# Design review: an antibody Fv against a Porphyromonas gingivalis transposase family protein

The target is a transposase family protein from Porphyromonas gingivalis, possibly a single domain of it.

Target sequence: MQLNSVYLYLISSDLTNTLAAIKLFMENIFQILSTVPDHRRGNHLIYPIDYLLLISFSGIMSVFTTWSDFELYAQLHEEDLKMLYKRLAKRELMNYTPSHDTFSYCFRGLDPKAFQEVFKSWLLTV

The site considered here is mostly helical and draws on three stretches of the target: L15 to E27, S58 to S62, and Y73 to R87. It mixes hydrophobic side chains with acidic and basic ones.

Starting Fv: VH: QITLKESGPTLVKPTQTLTLTCTFSGFSLSTSFVDVSWIRQPPGKALEWLASIFWNDRKSYNPSLKSRLTVTKDTSKNQVVLTMTNMDPVDTATYYCARLLFGLLAYWGQGTLVTVSS VL: DIQMTQSPSSLSTSVGDRVTITCRASQDIEYFVAWYQQKPGKAPKLLIYDADSLQSGVASRFSGSGSGTDFTFTISSLQPEDVATYFCQQIIILPLTFGQGTKLEIK

The two are predicted to dock like this:
């Protein structure tokens, strides 16, 4: 099942009639994304993995699929991402526009099993 | 930067249909999770929500006005269009389009005053 | 529908004073409230969301608090450019509903 097809299936429900339901839905997805372990090493990661995953998820839902696309997506939607991340994660970042290298580095070492569990959990809560 | 701008007639006669267009700049309706709301404000009075159109093309309308309202999206023109039938002098207000983000109206157009008068 | 009741309807105070505006929801809306500033002839500007979160680019003298049904908006030290109408909005359910506004003046 392509991500666009899952997305279209989800939006065919009456979730849009209740703003709280929409927000709770986004909180559920983000909560699941936040369980993905950050494999990267270092003391000064500017972009937490939950933020990079949020951009990637939002970008895929907007038909963006490459690391350069996610960089572009973040640049185009910087103000939206600031607000959305603060609402979801309850914290602010120093920067909101990662480079494509940040995405490729993060996803190169991402645990596929952890990521699969995120999608399985998300699909079961639909 | 994302901007919204309302356009349409500023004077409408009673019983006529009002059509307002919200045009987006710096953002694409076809590639983004974009929800749009129309809100009006009669002079000196509170804001009143009219309608929303969501990223999935679903629509919601103020129940008190539902029979008079239609909202549509034209992604090829990067526009959202509001139609309100059977206008009356009490519908005189400034009409805004605003970007809806999970209940928040974070980005507003400048507004357009529509006067309904014989 | 959720009604938002705001008080006071108008307020006149001095530069440097603390300003407090309250908003009551007709039912429990948790923290799902936003506060807006509107100057004459201008569109509303979002200041506070989710009861206490400051919008990007908004001065730190603005703050919000509360949960459930009772919410407070505060300007810690009034500035001349803060002359405006302020109103709350519940952000939990459609239809979106707004407080009637508080007109803030300096005198």
């Amino acid at each position: 099942m392509q991500l666009n097809s899952v997305y279209l299936y989800l939006i065919s429900s009456d979730l849009t009639n209740t703003l709280a339901a929409i927000k709770l839905f986004m909180e559920n997805i983000f909560q699941i994304l936040s369980t993905v372990p950050d494999h990267r090493r270092g003391n000064h990661l500017i972009y937490p993995i939950d933020y990079l995953l949020l951009i990637s998820f939002s970008g895929i839902m907007s038909v963006f699929t490459t690391w350069s696309d996610f960089e572009l997506y973040a640049q185009l939607h910087e103000e939206d991402l600031k607000m959305l991340y603060k609402r979801l994660a309850k914290r602010e970042l120093m920067n909101y526009t990662p480079s494509h290298d940040t995405f490729s580095y993060c996803f190169r070492g991402l645990d596929p099993k952890a990521f699969q569990e995120v999608f399985k959990s998300w699909l079961l809560t639909v | 930067q994302i901007t919204l701008k309302e356009s349409g007639p500023t004077l409408v006669k009673p019983t006529q249909t009002l059509t307002l267009t919200c045009t987006f700049s710096g953002f694409s309706l076809s590639t983004s999770f974009v929800d749009v709301s129309w809100i009006r404000q009669p002079p000196g009075k509170a804001l009143e929500w009219l309608a929303s159109i969501f990223w999935n093309d679903r629509k919601s309308y103020n129940p008190s006005l539902k029979s008079r309202l239609t909202v549509t999206k034209d992604t090829s023109k990067n526009q959202v269009v509001l139609t309100m039938t059977n206008m009356d002098p009490v519908d005189t207000a400034t009409y805004y389009c605003a970007r809806l983000l999970f209940g928040l109206l974070a980005y507003w157009g400048q507004g357009t005053l529509v006067t309904v008068s014989s | 529908d959720i009604q938002m009741t705001q008080s006071p309807s108008s307020l006149s105070t001095s530069v440097g004073d603390r300003v407090t505006i309250t908003c009551r929801a007709s039912q429990d809306i948790e923290y799902f409230v936003a506060w807006y500033q509107q100057k004459p002839g201008k569109a509303p500007k979002l200041l506070i969301y989710d009861a206490d979160s400051l919008q990007s680019g908004v001065a730190s003298r603005f703050s919000g608090s509360g949960s459930g049904t009772d919410f407070t908006f505060t300007i810690s030290s009034l500035q001349p450019e803060d002359v405006a109408t302020y109103f709350c909005q519940q952000i939990i359910i459609l239809p979106l509903t707004f407080g009637q506004g508080t007109k803030l003046e300096i005198k």

Numbering is sequential along each chain. Binder residues are marked VH or VL, and unmarked residues belong to the target. The structures are computed, and each gain or loss in binding reflects a structure prediction model's assessment of the interface, with nothing measured. Each variant is built on and compared with the baseline, meaning the best design so far. The model cannot place the starting Fv on the target with confidence.

## Loops across VH and VL

VH F33M, in CDR-H1, performs about level with the baseline in silico. A flexible thioether replaces an aromatic ring, but neither version docks reliably, so there are no contacts to compare. The change is not kept.

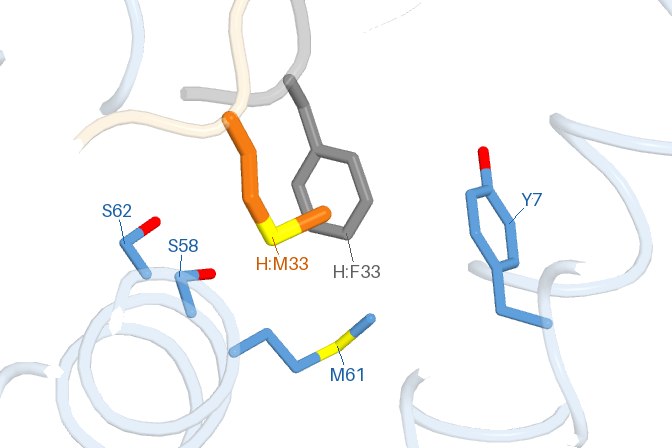
VH F33M is shown with the old side chain in gray, the new one in orange, and target Y7, S58, M61 and S62 in blue. Only one of the repeated predictions is pictured each time, with dashes for its possible hydrogen bonds; the text counts only contacts that most of the models share.

VH R58F + VL D50Q underperforms in silico. The pair removes a positive charge from CDR-H2 and a negative one from CDR-L2. Placement remains uncertain, and contacts cannot explain the decline.

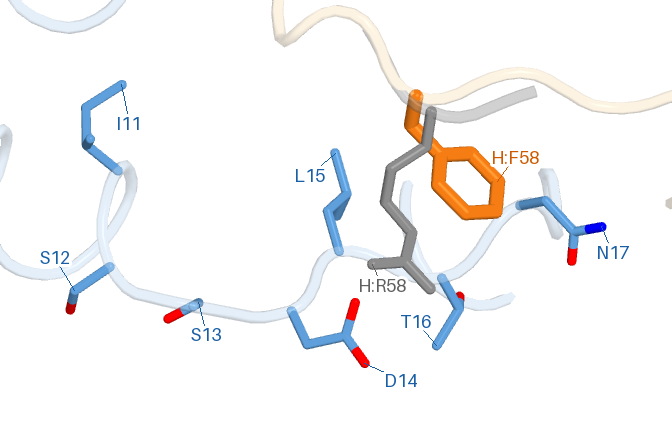
VH R58F is shown with target residues I11 through N17.

VH L104Y + VL L94F also underperforms the baseline in the model. Leucines in CDR-H3 and CDR-L3 both become larger aromatics. The added bulk yields no dependable binding mode, and the two effects cannot be separated.

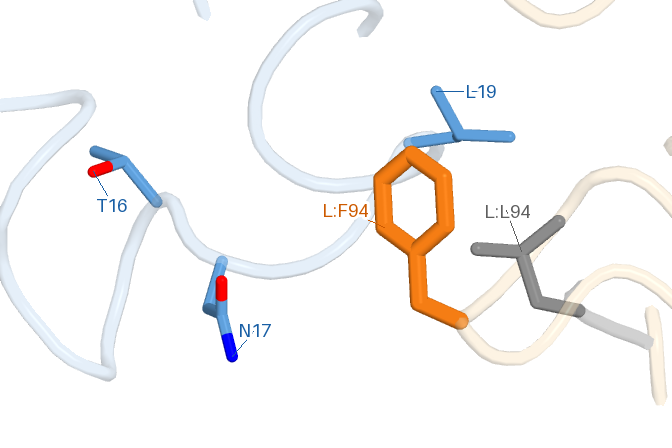
VL L94F is shown with target T16, N17 and L19.

## CDR-H2 and CDR-H3

With VH S60Q + VH R99H, the computed result is essentially unchanged. CDR-H2 gains a longer polar side chain, while CDR-H3 trades arginine for a shorter, mostly neutral histidine. The Fv still has no settled position, and neither change is carried forward.

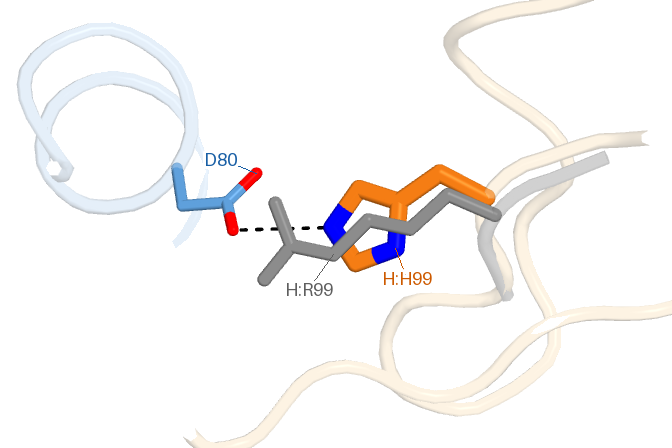
VH R99H is shown with target D80.

VH F54L + VH F102R underperforms in silico. Each loop loses an aromatic ring, and CDR-H3 gains a charge. The loss of hydrophobic surface may matter, but there is no trustworthy complex to check this against.

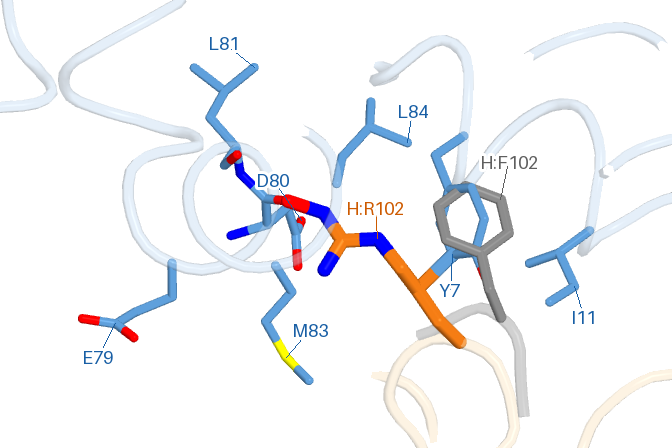
VH F102R is shown with target Y7, I11, E79, D80, L81, M83 and L84.

VH L101F + VH L104I, both in CDR-H3, outperforms the starting design in silico and becomes the baseline. The model now places the Fv confidently, with VH F101 lying against D80 and L84, and VH I104 against M83. A broad ring and a branched aliphatic side chain plausibly suit the hydrophobic face of this helix, although the variant does not show how the credit divides.

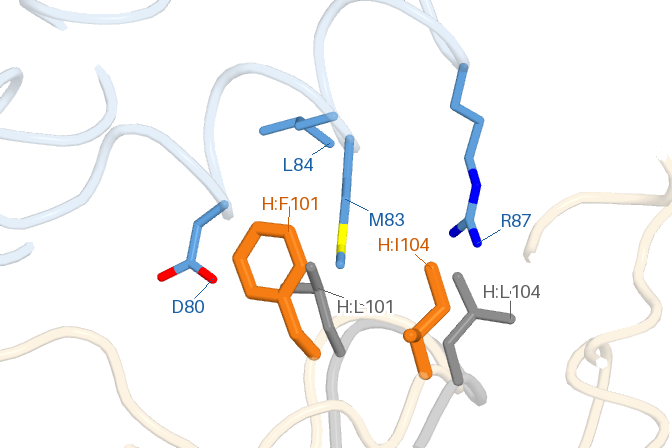
VH L101F + VH L104I is shown with target D80, M83, L84 and R87.

VH R58V + VH R99N underperforms the new baseline by a wide margin in silico. Beforehand, VH R58 hydrogen-bonds to the backbone of V126, and VH R99 forms a salt bridge with D80. Valine's side chain cannot donate a hydrogen bond, asparagine has no charge, and the docking becomes uncertain. From this pair alone, either loss could be responsible.

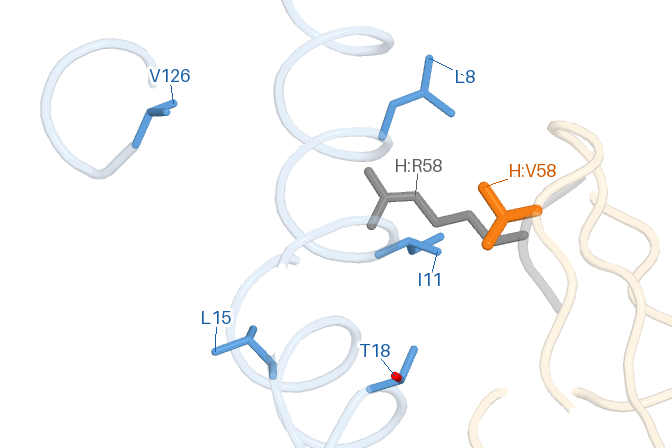
VH R58V is shown with target L8, I11, L15, T18 and V126.

On its own, VH F54L underperforms in silico. The baseline's CDR-H2 phenylalanine rests on T18 and I22, whereas the leucine variant has no reliable placement. Since leucine is also hydrophobic, the ring's size or flat shape probably matters here.

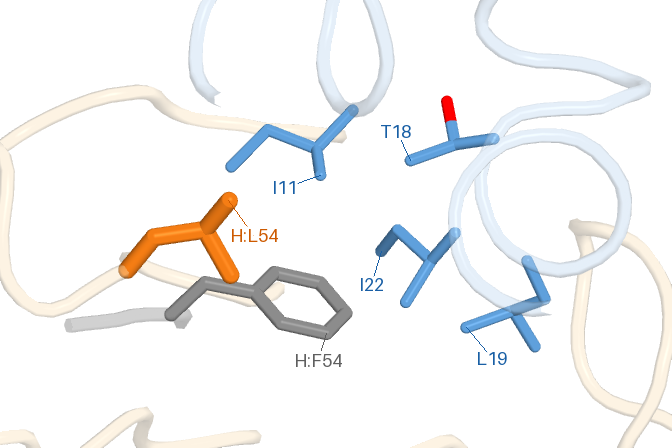
VH F54L is shown with target I11, T18, L19 and I22.

VH F102V likewise underperforms in the model. The CDR-H3 phenylalanine spans two helical stretches, touching I22, K23 and M26 on one and L84 on the other, while its backbone hydrogen-bonds to R87. With valine, the complex is no longer well defined. The smaller side chain is probably too short to bridge both surfaces.

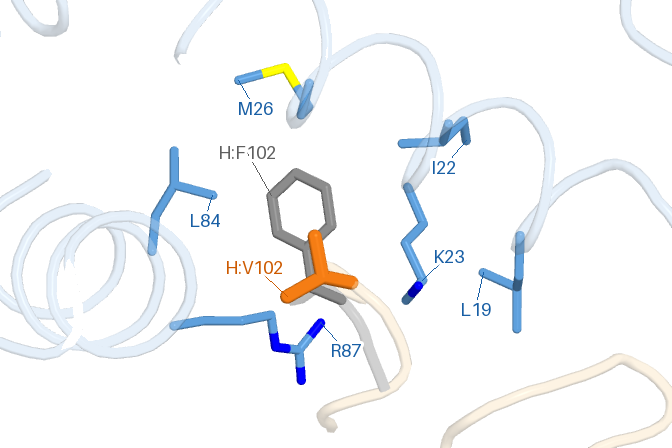
VH F102V is shown with target L19, I22, K23, M26, L84 and R87.

VH R99N alone underperforms heavily in silico. The salt bridge to D80 disappears along with confident docking, so this change is enough to produce a large loss even with VH R58 intact. The charge pair appears to anchor CDR-H3. The earlier histidine at this position may have cost little because that baseline had no settled interface to lose.

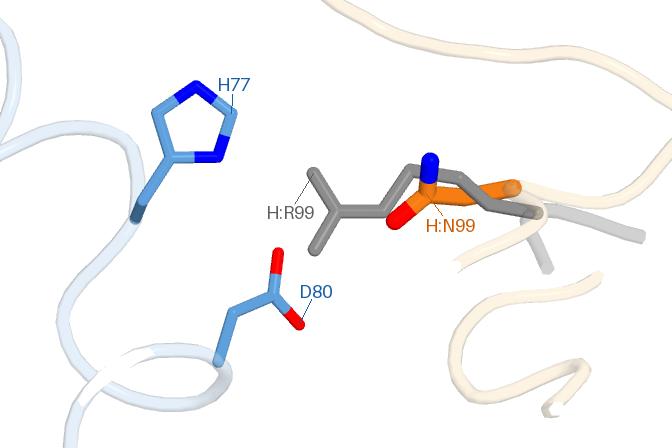
VH R99N is shown with target H77 and D80.

## CDR-L1 and CDR-L3

VL F32L outperforms the baseline in silico and is carried forward. In CDR-L1, the phenylalanine leans on R87, while the leucine meets K23. Elsewhere, VH W55 loses its contact with M61, and VL I91 loses a backbone hydrogen bond to K23. A smaller side chain may let the loops seat more comfortably, but the contacts alone do not explain the gain.

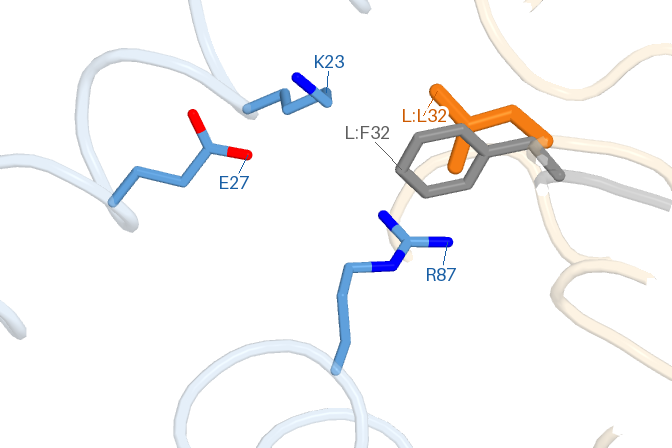
VL F32L is shown with target K23, E27 and R87.

VL L94Q, in CDR-L3, roughly matches the baseline in silico and is not adopted. Glutamine preserves the contact with L19 and hydrogen-bonds to the backbone of T18 and L19, while its own backbone bonds to N17. VH F27 also reaches H77. The new hydrogen bonds may only repay the cost of taking a polar amide out of water.

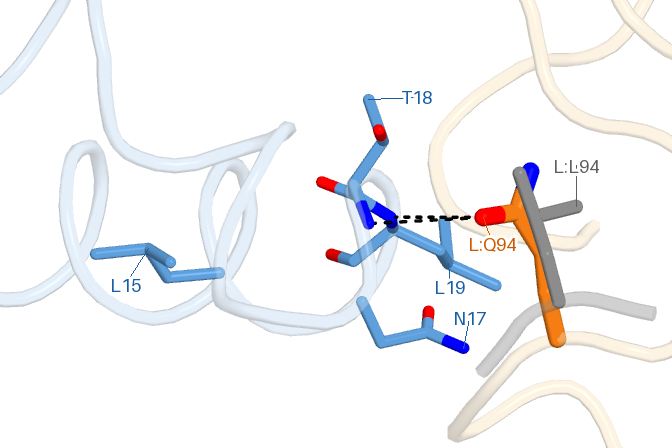
VL L94Q is shown with target L15, N17, T18 and L19.

## The VH loops and their VL partners

VH Y107N makes no appreciable difference in silico, and the baseline stands. This CDR-H3 tyrosine only grazes E79 and D80, and asparagine makes no consistent contact, while VH F27 again meets H77. The ring seems to contribute little to predicted binding.

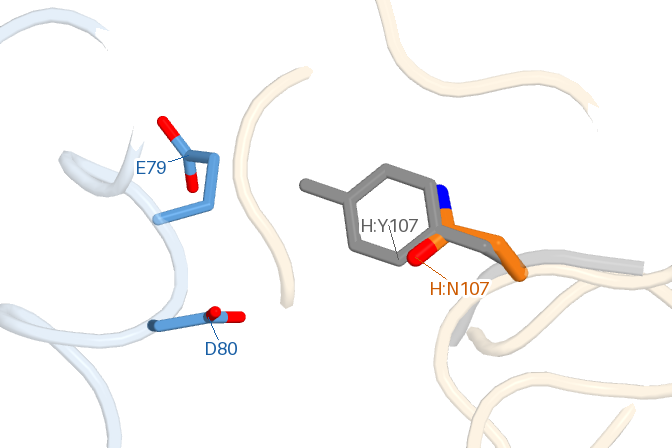
VH Y107N is shown with target E79 and D80.

VH R58N + VH I104L underperforms in silico. In this baseline VH R58 merely brushes I11, S13, D14 and T18, and asparagine is similarly marginal beside I11 and S12. The restored VH L104 keeps M83 and adds R87. VL Y49 and VL D50 also gain contact with R87, and VL I92 forms a backbone hydrogen bond with A20, but VL S53 loses its bond to K86. The changes suggest a less favorable seating around this helix despite the added contacts.

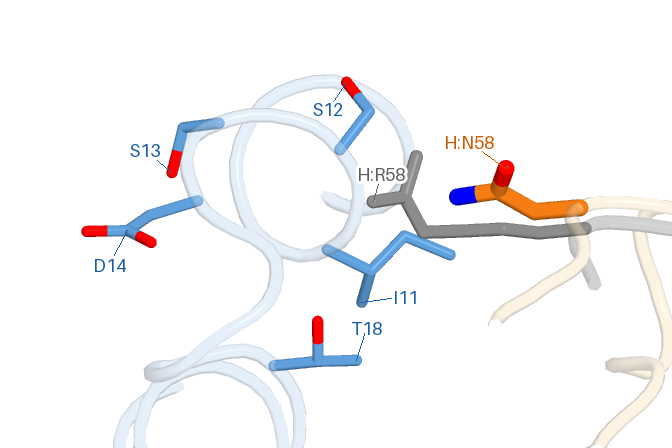
VH R58N is shown with target I11, S12, S13, D14 and T18.

VL P95Q underperforms sharply in silico. Neither residue has a persistent contact with the target, yet the interface rearranges. VH F54 leaves T18 and I22, and VL S53 loses its bond to K86. Instead, VH W55 meets N4, VH N56 meets L8, and VL Y31 hydrogen-bonds to K23. Proline probably holds CDR-L3 in a shape that supports the neighboring loops.

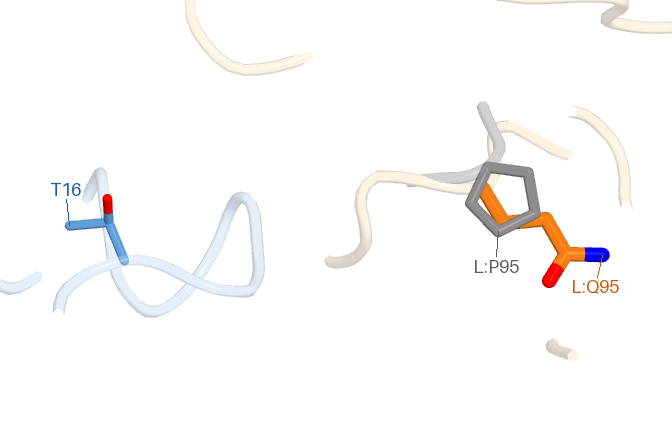
VL P95Q is shown with target T16.

VH R58N + VL L94I comes out about even with the baseline in silico and is not kept. The asparagine skims I11 and S13, isoleucine covers L19 as leucine does, and VH F27 gains H77. Tolerance of VH R58N here points to VH I104L as the likelier cause of the earlier pair's decline, although neither is tested alone.

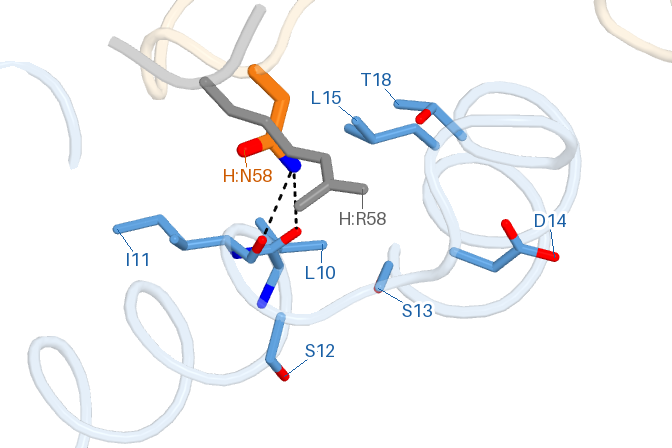
VH R58N is shown with target L10 through L15 and T18.

VH S32A + VL S53G outperforms the baseline by a wide margin in silico, and both changes are kept. In CDR-H1, serine has only glancing contact with S62 and H77, whereas alanine sits against M61 and its backbone hydrogen-bonds to S62. Its neighbors engage too: VH T31 meets H77, and VH F33 gains I22 and F25. In CDR-L2, glycine gives up serine's hydrogen bond and close contact with K86. The less polar alanine may let CDR-H1 settle onto a hydrophobic patch, and glycine may free CDR-L2 to adjust, but their contributions are not separated.

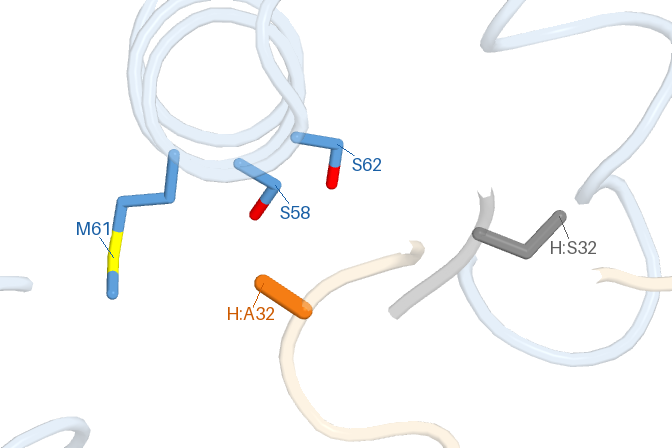
VH S32A is shown with target S58, M61 and S62, with the old binder laid onto the new pose.

## The whole interface

The best design carries VH S32A + VH L101F + VH L104I + VL F32L + VL S53G. It far outperforms the starting Fv in silico, and its interface is predicted with confidence.

Final Fv: VH: QITLKESGPTLVKPTQTLTLTCTFSGFSLSTAFVDVSWIRQPPGKALEWLASIFWNDRKSYNPSLKSRLTVTKDTSKNQVVLTMTNMDPVDTATYYCARLFFGILAYWGQGTLVTVSS VL: DIQMTQSPSSLSTSVGDRVTITCRASQDIEYLVAWYQQKPGKAPKLLIYDADGLQSGVASRFSGSGSGTDFTFTISSLQPEDVATYFCQQIIILPLTFGQGTKLEIK

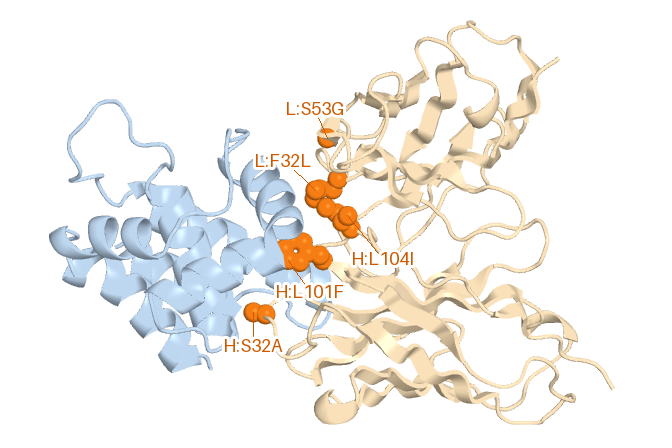
The final complex is shown with the target in pale blue, the binder in pale orange, and side chains that differ from the start as orange spheres.

The predictions favor an aromatic core with a charged anchor. The clearest evidence from single changes supports phenylalanine at VH 54 against T18 and I22, phenylalanine at VH 102 between I22, M26 and L84, and arginine at VH 99 paired with D80. Paired changes support VH F101 with VH I104 over M83 and L84, and small residues at VH 32 and VL 53. In that arrangement, VH F33 covers I22, F25, M26 and M61.

At VL 32 the model prefers leucine to phenylalanine, and in the final complex it touches both K23 and R87. Acidic side chains complement this basic edge, with salt bridges from VL E30 to K23, VL D50 to R87, and VL D52 to K86. VL Y49 lies on M83 and K86, and VL S56 hydrogen-bonds to E79 and K82. These surrounding contacts are modelled but not individually tested.

The predictions argue against shrinking VH F54 or VH F102, neutralizing VH R99, or disturbing VL P95, and more tentatively against returning VH 104 to leucine. VL 94 accepts glutamine and, in a paired change, isoleucine, while VH 107 accepts asparagine, all without clear gain. Extra contacts at the rim do not reliably improve predicted binding, so the model favors designs that keep the hydrophobic core and the D80 salt bridge in place.